Recognition of a DUF7673 family protein by a designed minibinder

The target was a DUF7673 family protein from an unclassified Endozoicomonas. Its binding site ran from a patch of aromatic and arginine side chains, along a cysteine-containing loop, to a short strand and an acidic loop.

Target sequence: MKNTNQTIGAMNPEVSPEALDAIAEALQESRLTMADYARATEDLYHCAIQGTGTSRAAAQLLLSAYNGSNWQLDITDLCLLHGNLKKQALIFIECRLTLGEEPHRVLGSGDKKFFALARQWRRYHIRNRWKQICWECAGSGKAFVNPDDDNDDRTKTCPECGGEGLLAEVESF

Starting binder, a helical design of 83 residues: MSEYREFLKRAKNLPSIETLEERKEFLEEQIEIVEEELEEDPDNFAKQELLEALENVLKRVEKGEEPKRPLKAIIHRIEEVNS

Every structure and binding outcome described here was predicted by computation, and none was measured. The binder met the target through its third and fourth helices and the loop preceding them. Each candidate was made from, and compared with, the best design up to that point, called the working design. All mutations were in the binder.

With alanine 53 mutated to lysine, the binder was expected to bind far less tightly. Ala53, in the third helix, had rested against target Ala138, whereas the mutant could not be placed reliably on the target. A long, charged side chain probably did not fit a space suited to a methyl group. The starting design was retained.

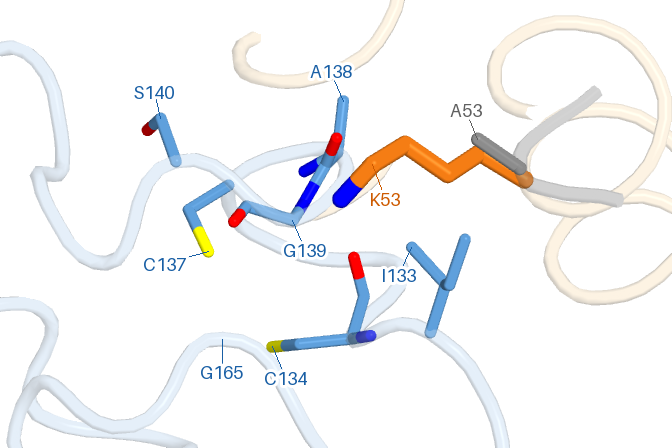
Alanine 53 to lysine, overlaid on the earlier pose near target Ile133 and Ala138, with the old side chain gray, the new one orange and target residues blue. Only one of the repeated predictions is pictured each time, with dashes for its possible hydrogen bonds; some don't hold up in repeat predictions, and the text doesn't count them.

As a result of mutating proline 15 to lysine and lysine 68 to leucine, predicted affinity increased. Pro15, in a loop, had no lasting contact, and Lys15 only grazed target Asp150. In the fourth helix, Lys68 had lain against target Pro147 and formed a salt bridge with Asp148; Leu68 packed against both. Nonpolar packing may have served better than the ion pair, although neither mutation was tested alone. This candidate became the working design.

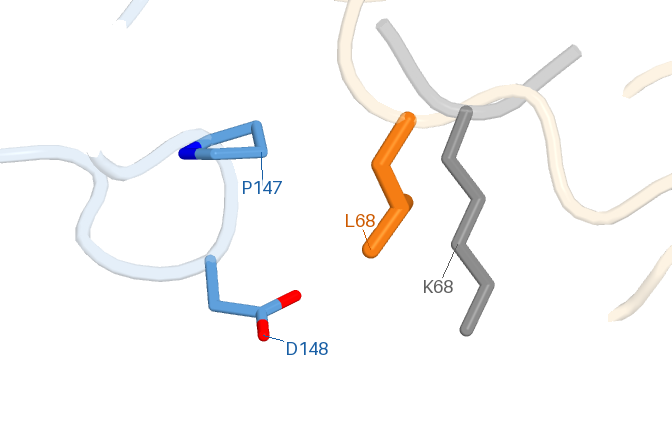
Lysine 68 to leucine, beside target Pro147 and Asp148.

Introduced together, phenylalanine 45 to glutamate, arginine 60 to lysine and proline 70 to phenylalanine severely compromised the computed affinity. Phe45 had nestled among target Arg56, Trp121 and Tyr124, while Arg60 and Pro70 had touched target Trp135, the proline also reaching Glu136. No dependable complex emerged. Placing a carboxylate in an aromatic patch was a plausible cause, but the other mutations could have contributed.

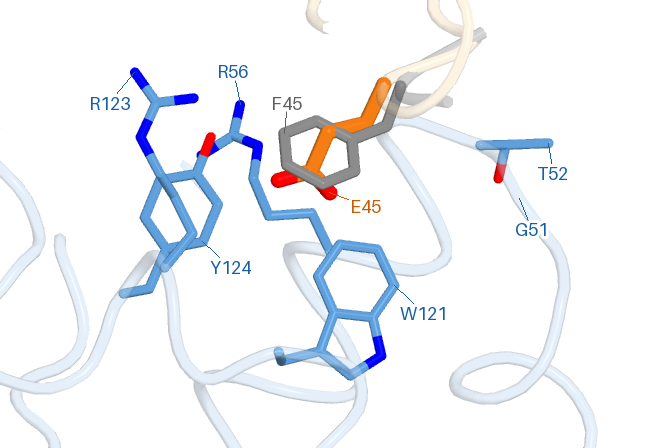
Phenylalanine 45 to glutamate, overlaid on the earlier pose among target Arg56, Trp121 and Tyr124.

Relative to the working design, glutamate 66 to leucine, arginine 69 to glutamine and proline 70 to alanine were predicted to favor complex formation. Gln69 preserved the arginine's packing against target Glu136 and Pro147 and its hydrogen bond to the Phe144 backbone, adding a bond to the Glu136 backbone and contact with Ala143. An amide both donates and accepts hydrogen bonds, which may have suited this exposed main chain. Ala70 still touched target Trp135 but no longer Glu136, and position 66 had no persistent contact before or after. Elsewhere, binder Asp43 gained contact with target Thr54, while binder Lys72 lost its bonds to target Asp149, Asp152 and Asp153. All three mutations were carried forward, their separate contributions unknown.

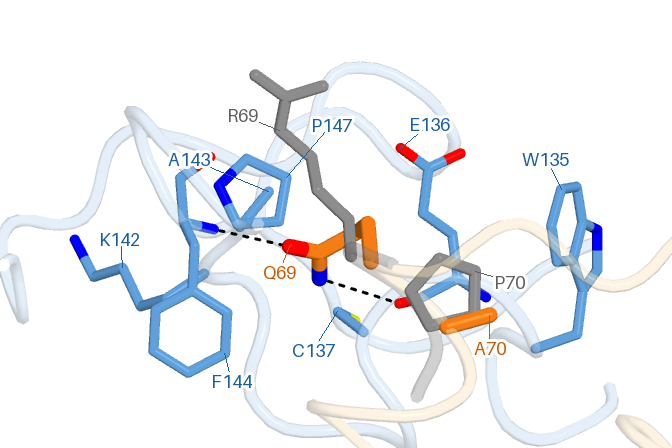
Arginine 69 to glutamine and proline 70 to alanine, with target Trp135, Glu136, Phe144 and Pro147.

The candidate carrying alanine 53 to glutamate was modelled as associating far less readily than the working design. Ala53 by then lay against target Ile133, and its replacement left no trustworthy binding arrangement. Since lysine had fared similarly, the likely difficulty was bulk or buried charge of either sign.

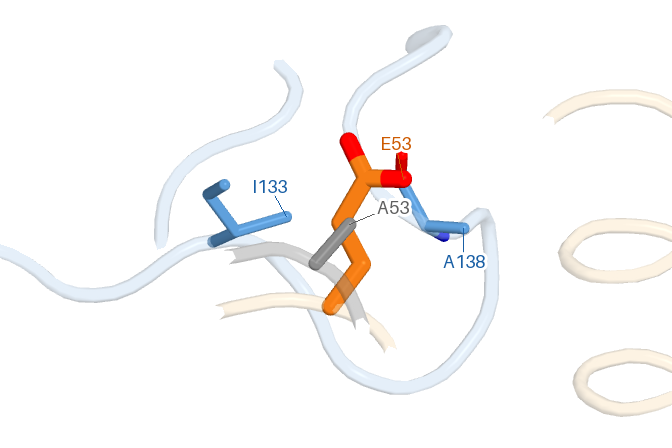
Alanine 53 to glutamate, near target Ile133 and Ala138.

For glutamate 52 to tyrosine with alanine 73 to threonine, the computed verdict was strongly unfavorable. Glu52 had formed a salt bridge with target Arg123 and touched Ile133, and Ala73 had sat against target Cys137. The mutant's placement was uncertain. Tyrosine lacked the charge for that bridge, and branched threonine may have crowded the target loop, but the effects could not be separated.

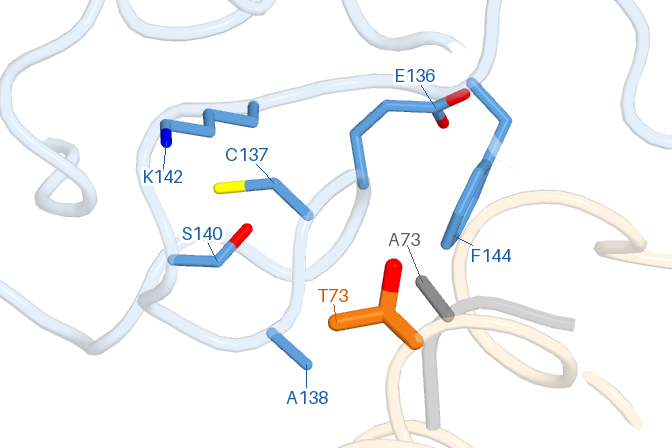
Alanine 73 to threonine, near target Cys137 and Phe144.

With phenylalanine 45 mutated to histidine, lysine 72 to glutamate and arginine 77 to alanine, the binder was expected to bind much more weakly. Phe45 had occupied the aromatic patch, Lys72 had engaged target Phe144 and the Pro147 backbone, and Arg77 had hydrogen-bonded to the backbone of target Ala138. No convincing complex was obtained. A more polar ring, a negative charge near the acidic loop and a missing hydrogen-bond donor were all possible liabilities.

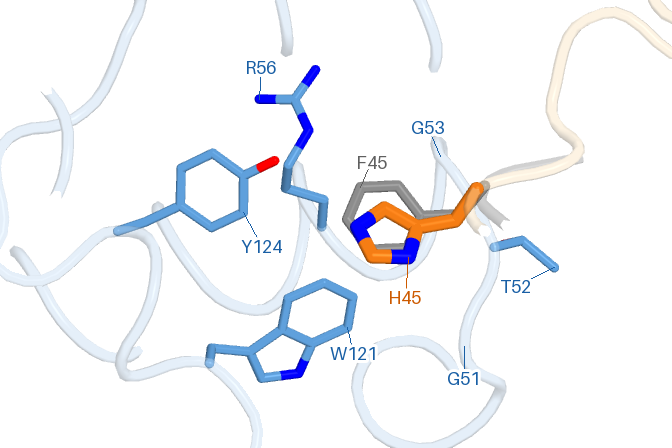
Phenylalanine 45 to histidine, overlaid on the earlier pose near target Arg56, Trp121 and Tyr124.

As a result of mutating alanine 73 to aspartate, predicted affinity fell sharply. The alanine had packed against target Cys137, and the mutant found no well-defined position. This single mutation suggested that the close approach to the cysteine left too little room, or too little water, for a carboxylate.

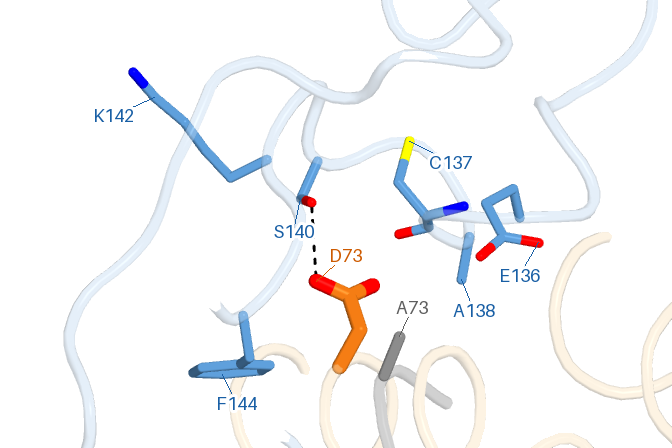
Alanine 73 to aspartate, near target Glu136, Cys137 and Phe144.

Introduced into the binder, valine 57 to leucine and arginine 77 to leucine greatly reduced the modelled affinity. Val57 had touched target Trp135, and Arg77 had both packed against target Ala138 and bonded to its backbone. The new contacts could not be established. A leucine side chain could not supply that hydrogen bond, though extra bulk beside the tryptophan might also have mattered.

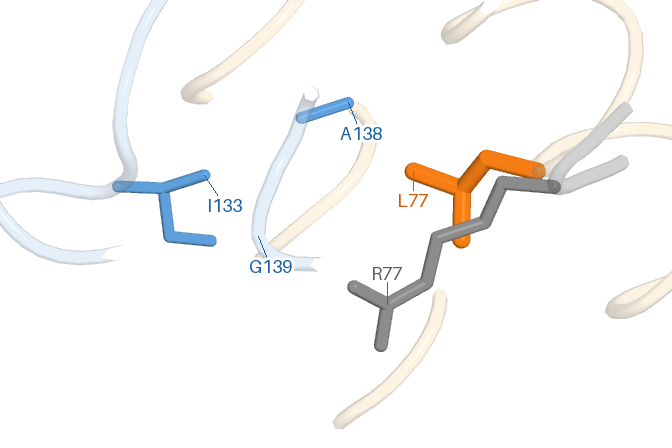
Arginine 77 to leucine, near target Ile133, Ala138 and Gly139.

Compared with the working design, aspartate 43 to glycine, lysine 72 to isoleucine and arginine 77 to valine were predicted to disfavor complex formation strongly. Asp43 had hydrogen-bonded with target Thr52, Gly53 and Thr54, while Lys72 and Arg77 had bonded to the target backbone at Pro147 and Ala138, respectively. The candidate had no reliable bound geometry, perhaps because polar anchors were removed at both ends of the interface.

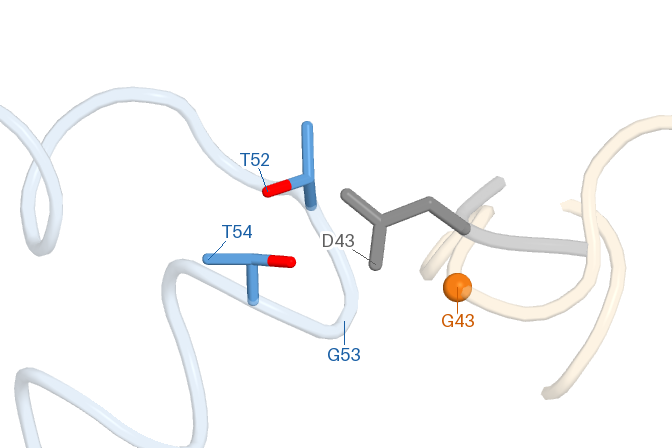
Aspartate 43 to glycine, overlaid on the earlier pose beside target Thr52, Gly53 and Thr54.

The candidate carrying proline 67 to serine was predicted to associate far more readily. Pro67, in the loop before the fourth helix, had leaned on target Trp135; Ser67 instead hydrogen-bonded to target Glu136. The small hydroxyl group apparently suited this acidic neighbor, and release of the proline's backbone constraint may have helped. This candidate became the working design.

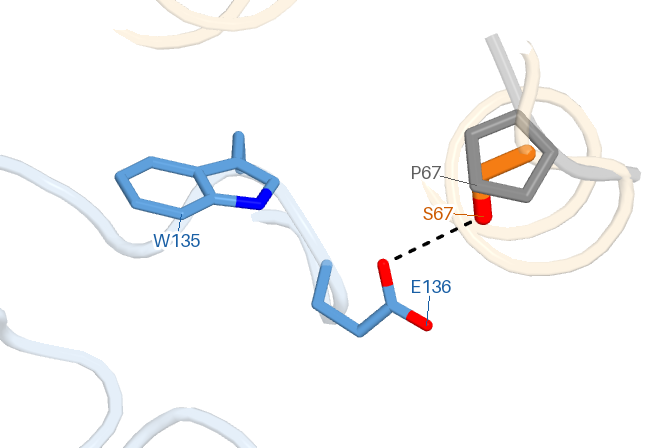
Proline 67 to serine, beside target Trp135 and Glu136.

For glutamate 49 to threonine with arginine 60 to methionine, the predicted effect on binding was unfavorable. Glu49 had formed a salt bridge with target Arg123, whereas Thr49 only brushed target Ile133. Met60 preserved the contact with target Trp135, making the lost bridge the likelier, though unproven, cause. Binder Glu52 also lost its bond to the target Ile133 backbone, and binder Leu68 left target Pro147, although binder Lys72 gained a bond to the target Asp152 backbone.

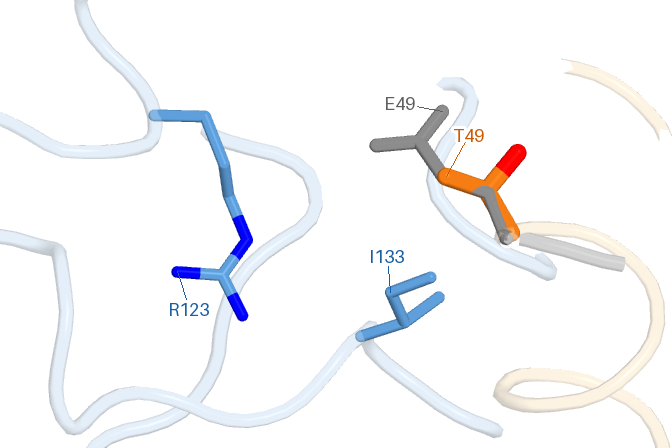
Glutamate 49 to threonine, with target Arg123 and Ile133.

With phenylalanine 45 mutated to leucine, glutamate 49 to alanine and alanine 70 to methionine, the binder was expected to bind less tightly. Leu45 stayed in the aromatic patch but no longer reached target Tyr124, and Ala49 could not pair with target Arg123. Met70 pressed against target Trp135 and Glu136, which alanine had only skimmed, yet binder Ser67 lost its bond to Glu136 and binder Leu68 its contact with target Pro147. The added packing seemingly did not repay these losses.

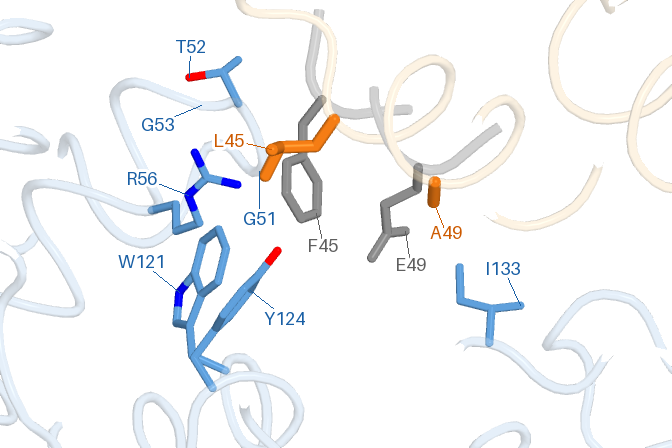
Phenylalanine 45 to leucine and glutamate 49 to alanine, with target Trp121, Tyr124 and Ile133.

As a result of mutating glutamate 52 to aspartate and alanine 70 to lysine, computed affinity dropped steeply. Asp52 kept the charge but lost the bridge to target Arg123 and the bond to the Ile133 backbone, probably for want of reach. Lys70 gained a salt bridge with target Glu136, while binder Ser67 lost its bond to that residue. Binder Glu49 and Phe45 also parted from target Arg123 and Gly53, respectively. A new ion pair was thus no guarantee of improvement.

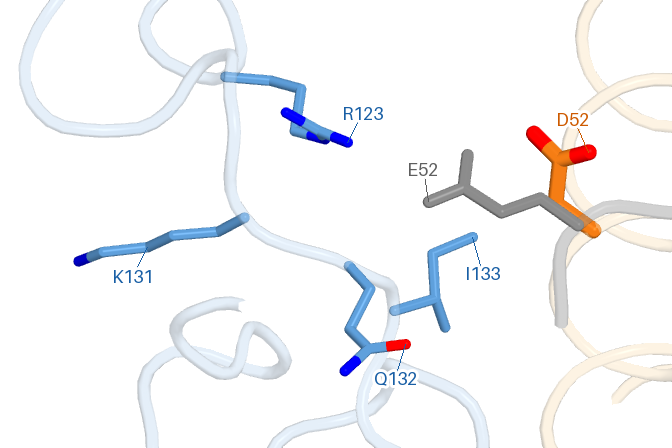
Glutamate 52 to aspartate, near target Arg123 and Ile133.

Introduced alone, aspartate 43 to asparagine gave a much lower predicted affinity. The hydrogen-bond network with target Thr52, Gly53 and Thr54 disappeared, leaving only glancing contact with target Gly53 and Leu80. Binder Phe45 lost its contact with Gly53, and binder Glu49 its salt bridge. Carboxylates are well suited to the free backbone NH groups at the start of a helix, as in this part of the target, which may explain why a neutral amide of similar size was no substitute.

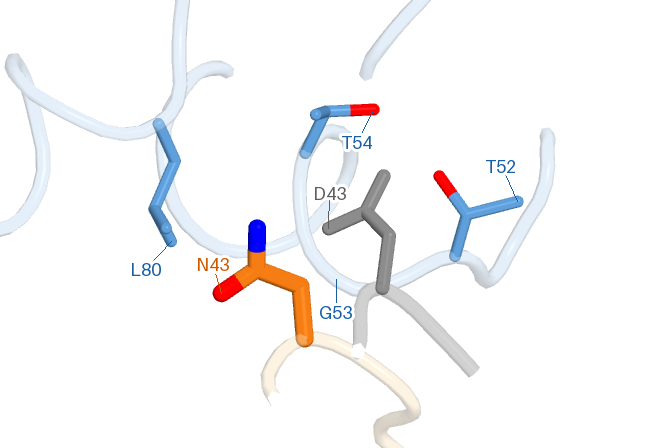
Aspartate 43 to asparagine, with target Thr52, Gly53, Thr54 and Leu80.

Relative to the working design, glutamate 52 to aspartate and alanine 53 to glutamate were computed to hinder complex formation greatly. Asp52 held neither target Arg123 nor Ile133. Glu53 still touched Ile133, and binder Ala70 gained contact with target Glu136, but binder Glu49 lost its salt bridge and binder Arg77 its bond to the target Ala138 backbone. Both shortened reach and crowding could have disturbed the fit.

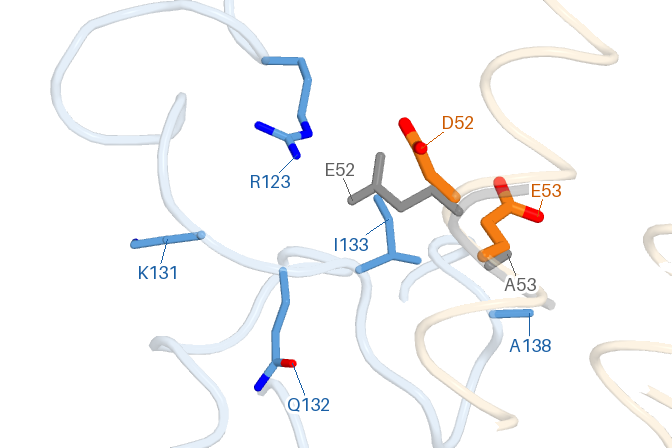
Glutamate 52 to aspartate and alanine 53 to glutamate, with target Arg123, Ile133 and Ala138.

The candidate combining aspartate 43 to glycine, glutamate 49 to asparagine and asparagine 56 to threonine was modelled as associating far less readily. Gly43 made only faint contact with the target segment from Thr52 to Thr54, Asn49 lacked the bridge to target Arg123, and Thr56 exchanged a bond to the target Ile133 backbone for packing against Trp135. Binder Phe45 and Glu52 also lost contacts. New hydrogen bonds from binder Gln48 to target Arg56 and from binder Lys72 to the target Asp152 backbone apparently did not compensate.

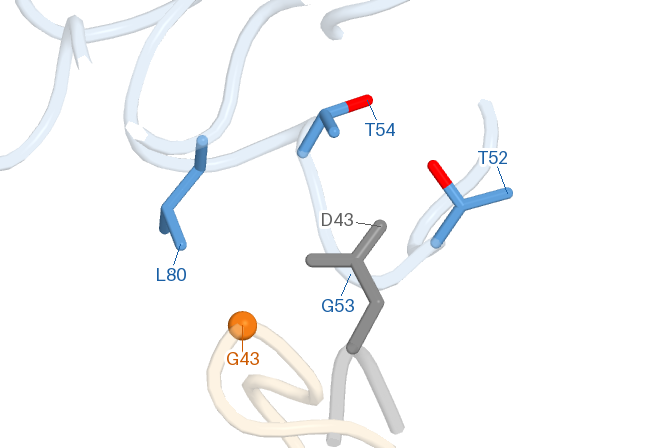
Aspartate 43 to glycine, with target Thr52, Gly53, Thr54 and Leu80.

The best design overall was the candidate that introduced Ser67, which also carried Lys15, Leu66, Leu68, Gln69 and Ala70. It was predicted to bind far better than the starting design, with a confidently modelled interface.

Final sequence: MSEYREFLKRAKNLKSIETLEERKEFLEEQIEIVEEELEEDPDNFAKQELLEALENVLKRVEKGELSLQALKAIIHRIEEVNS

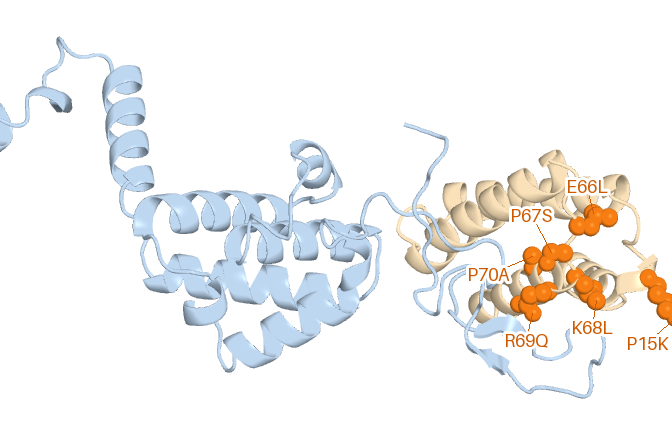
The final complex, with the target pale blue, the binder pale orange and side chains that differ from the start as orange spheres.

Taken together, the predictions favored a binder with aspartate at position 43 to engage target Thr52, Gly53 and Thr54, and small alanines at 53 and 73 against target Ile133 and Cys137. Serine at 67, bonded to target Glu136, gave the only gain traceable to a single mutation. Less directly, combined mutations supported phenylalanine at 45 in the aromatic patch, glutamates at 49 and 52 to reach target Arg123, and leucine at 68 against target Pro147. They also pointed to side chains able to hydrogen-bond with the target's exposed backbone, as with binder Asn56, Gln69, Lys72 and Arg77. The predictions argued against larger, charged residues at 53 and 73, against neutralizing or shortening the acidic anchors, and, more tentatively, against bulk at 70, where added contacts coincided with loss of the Ser67 hydrogen bond.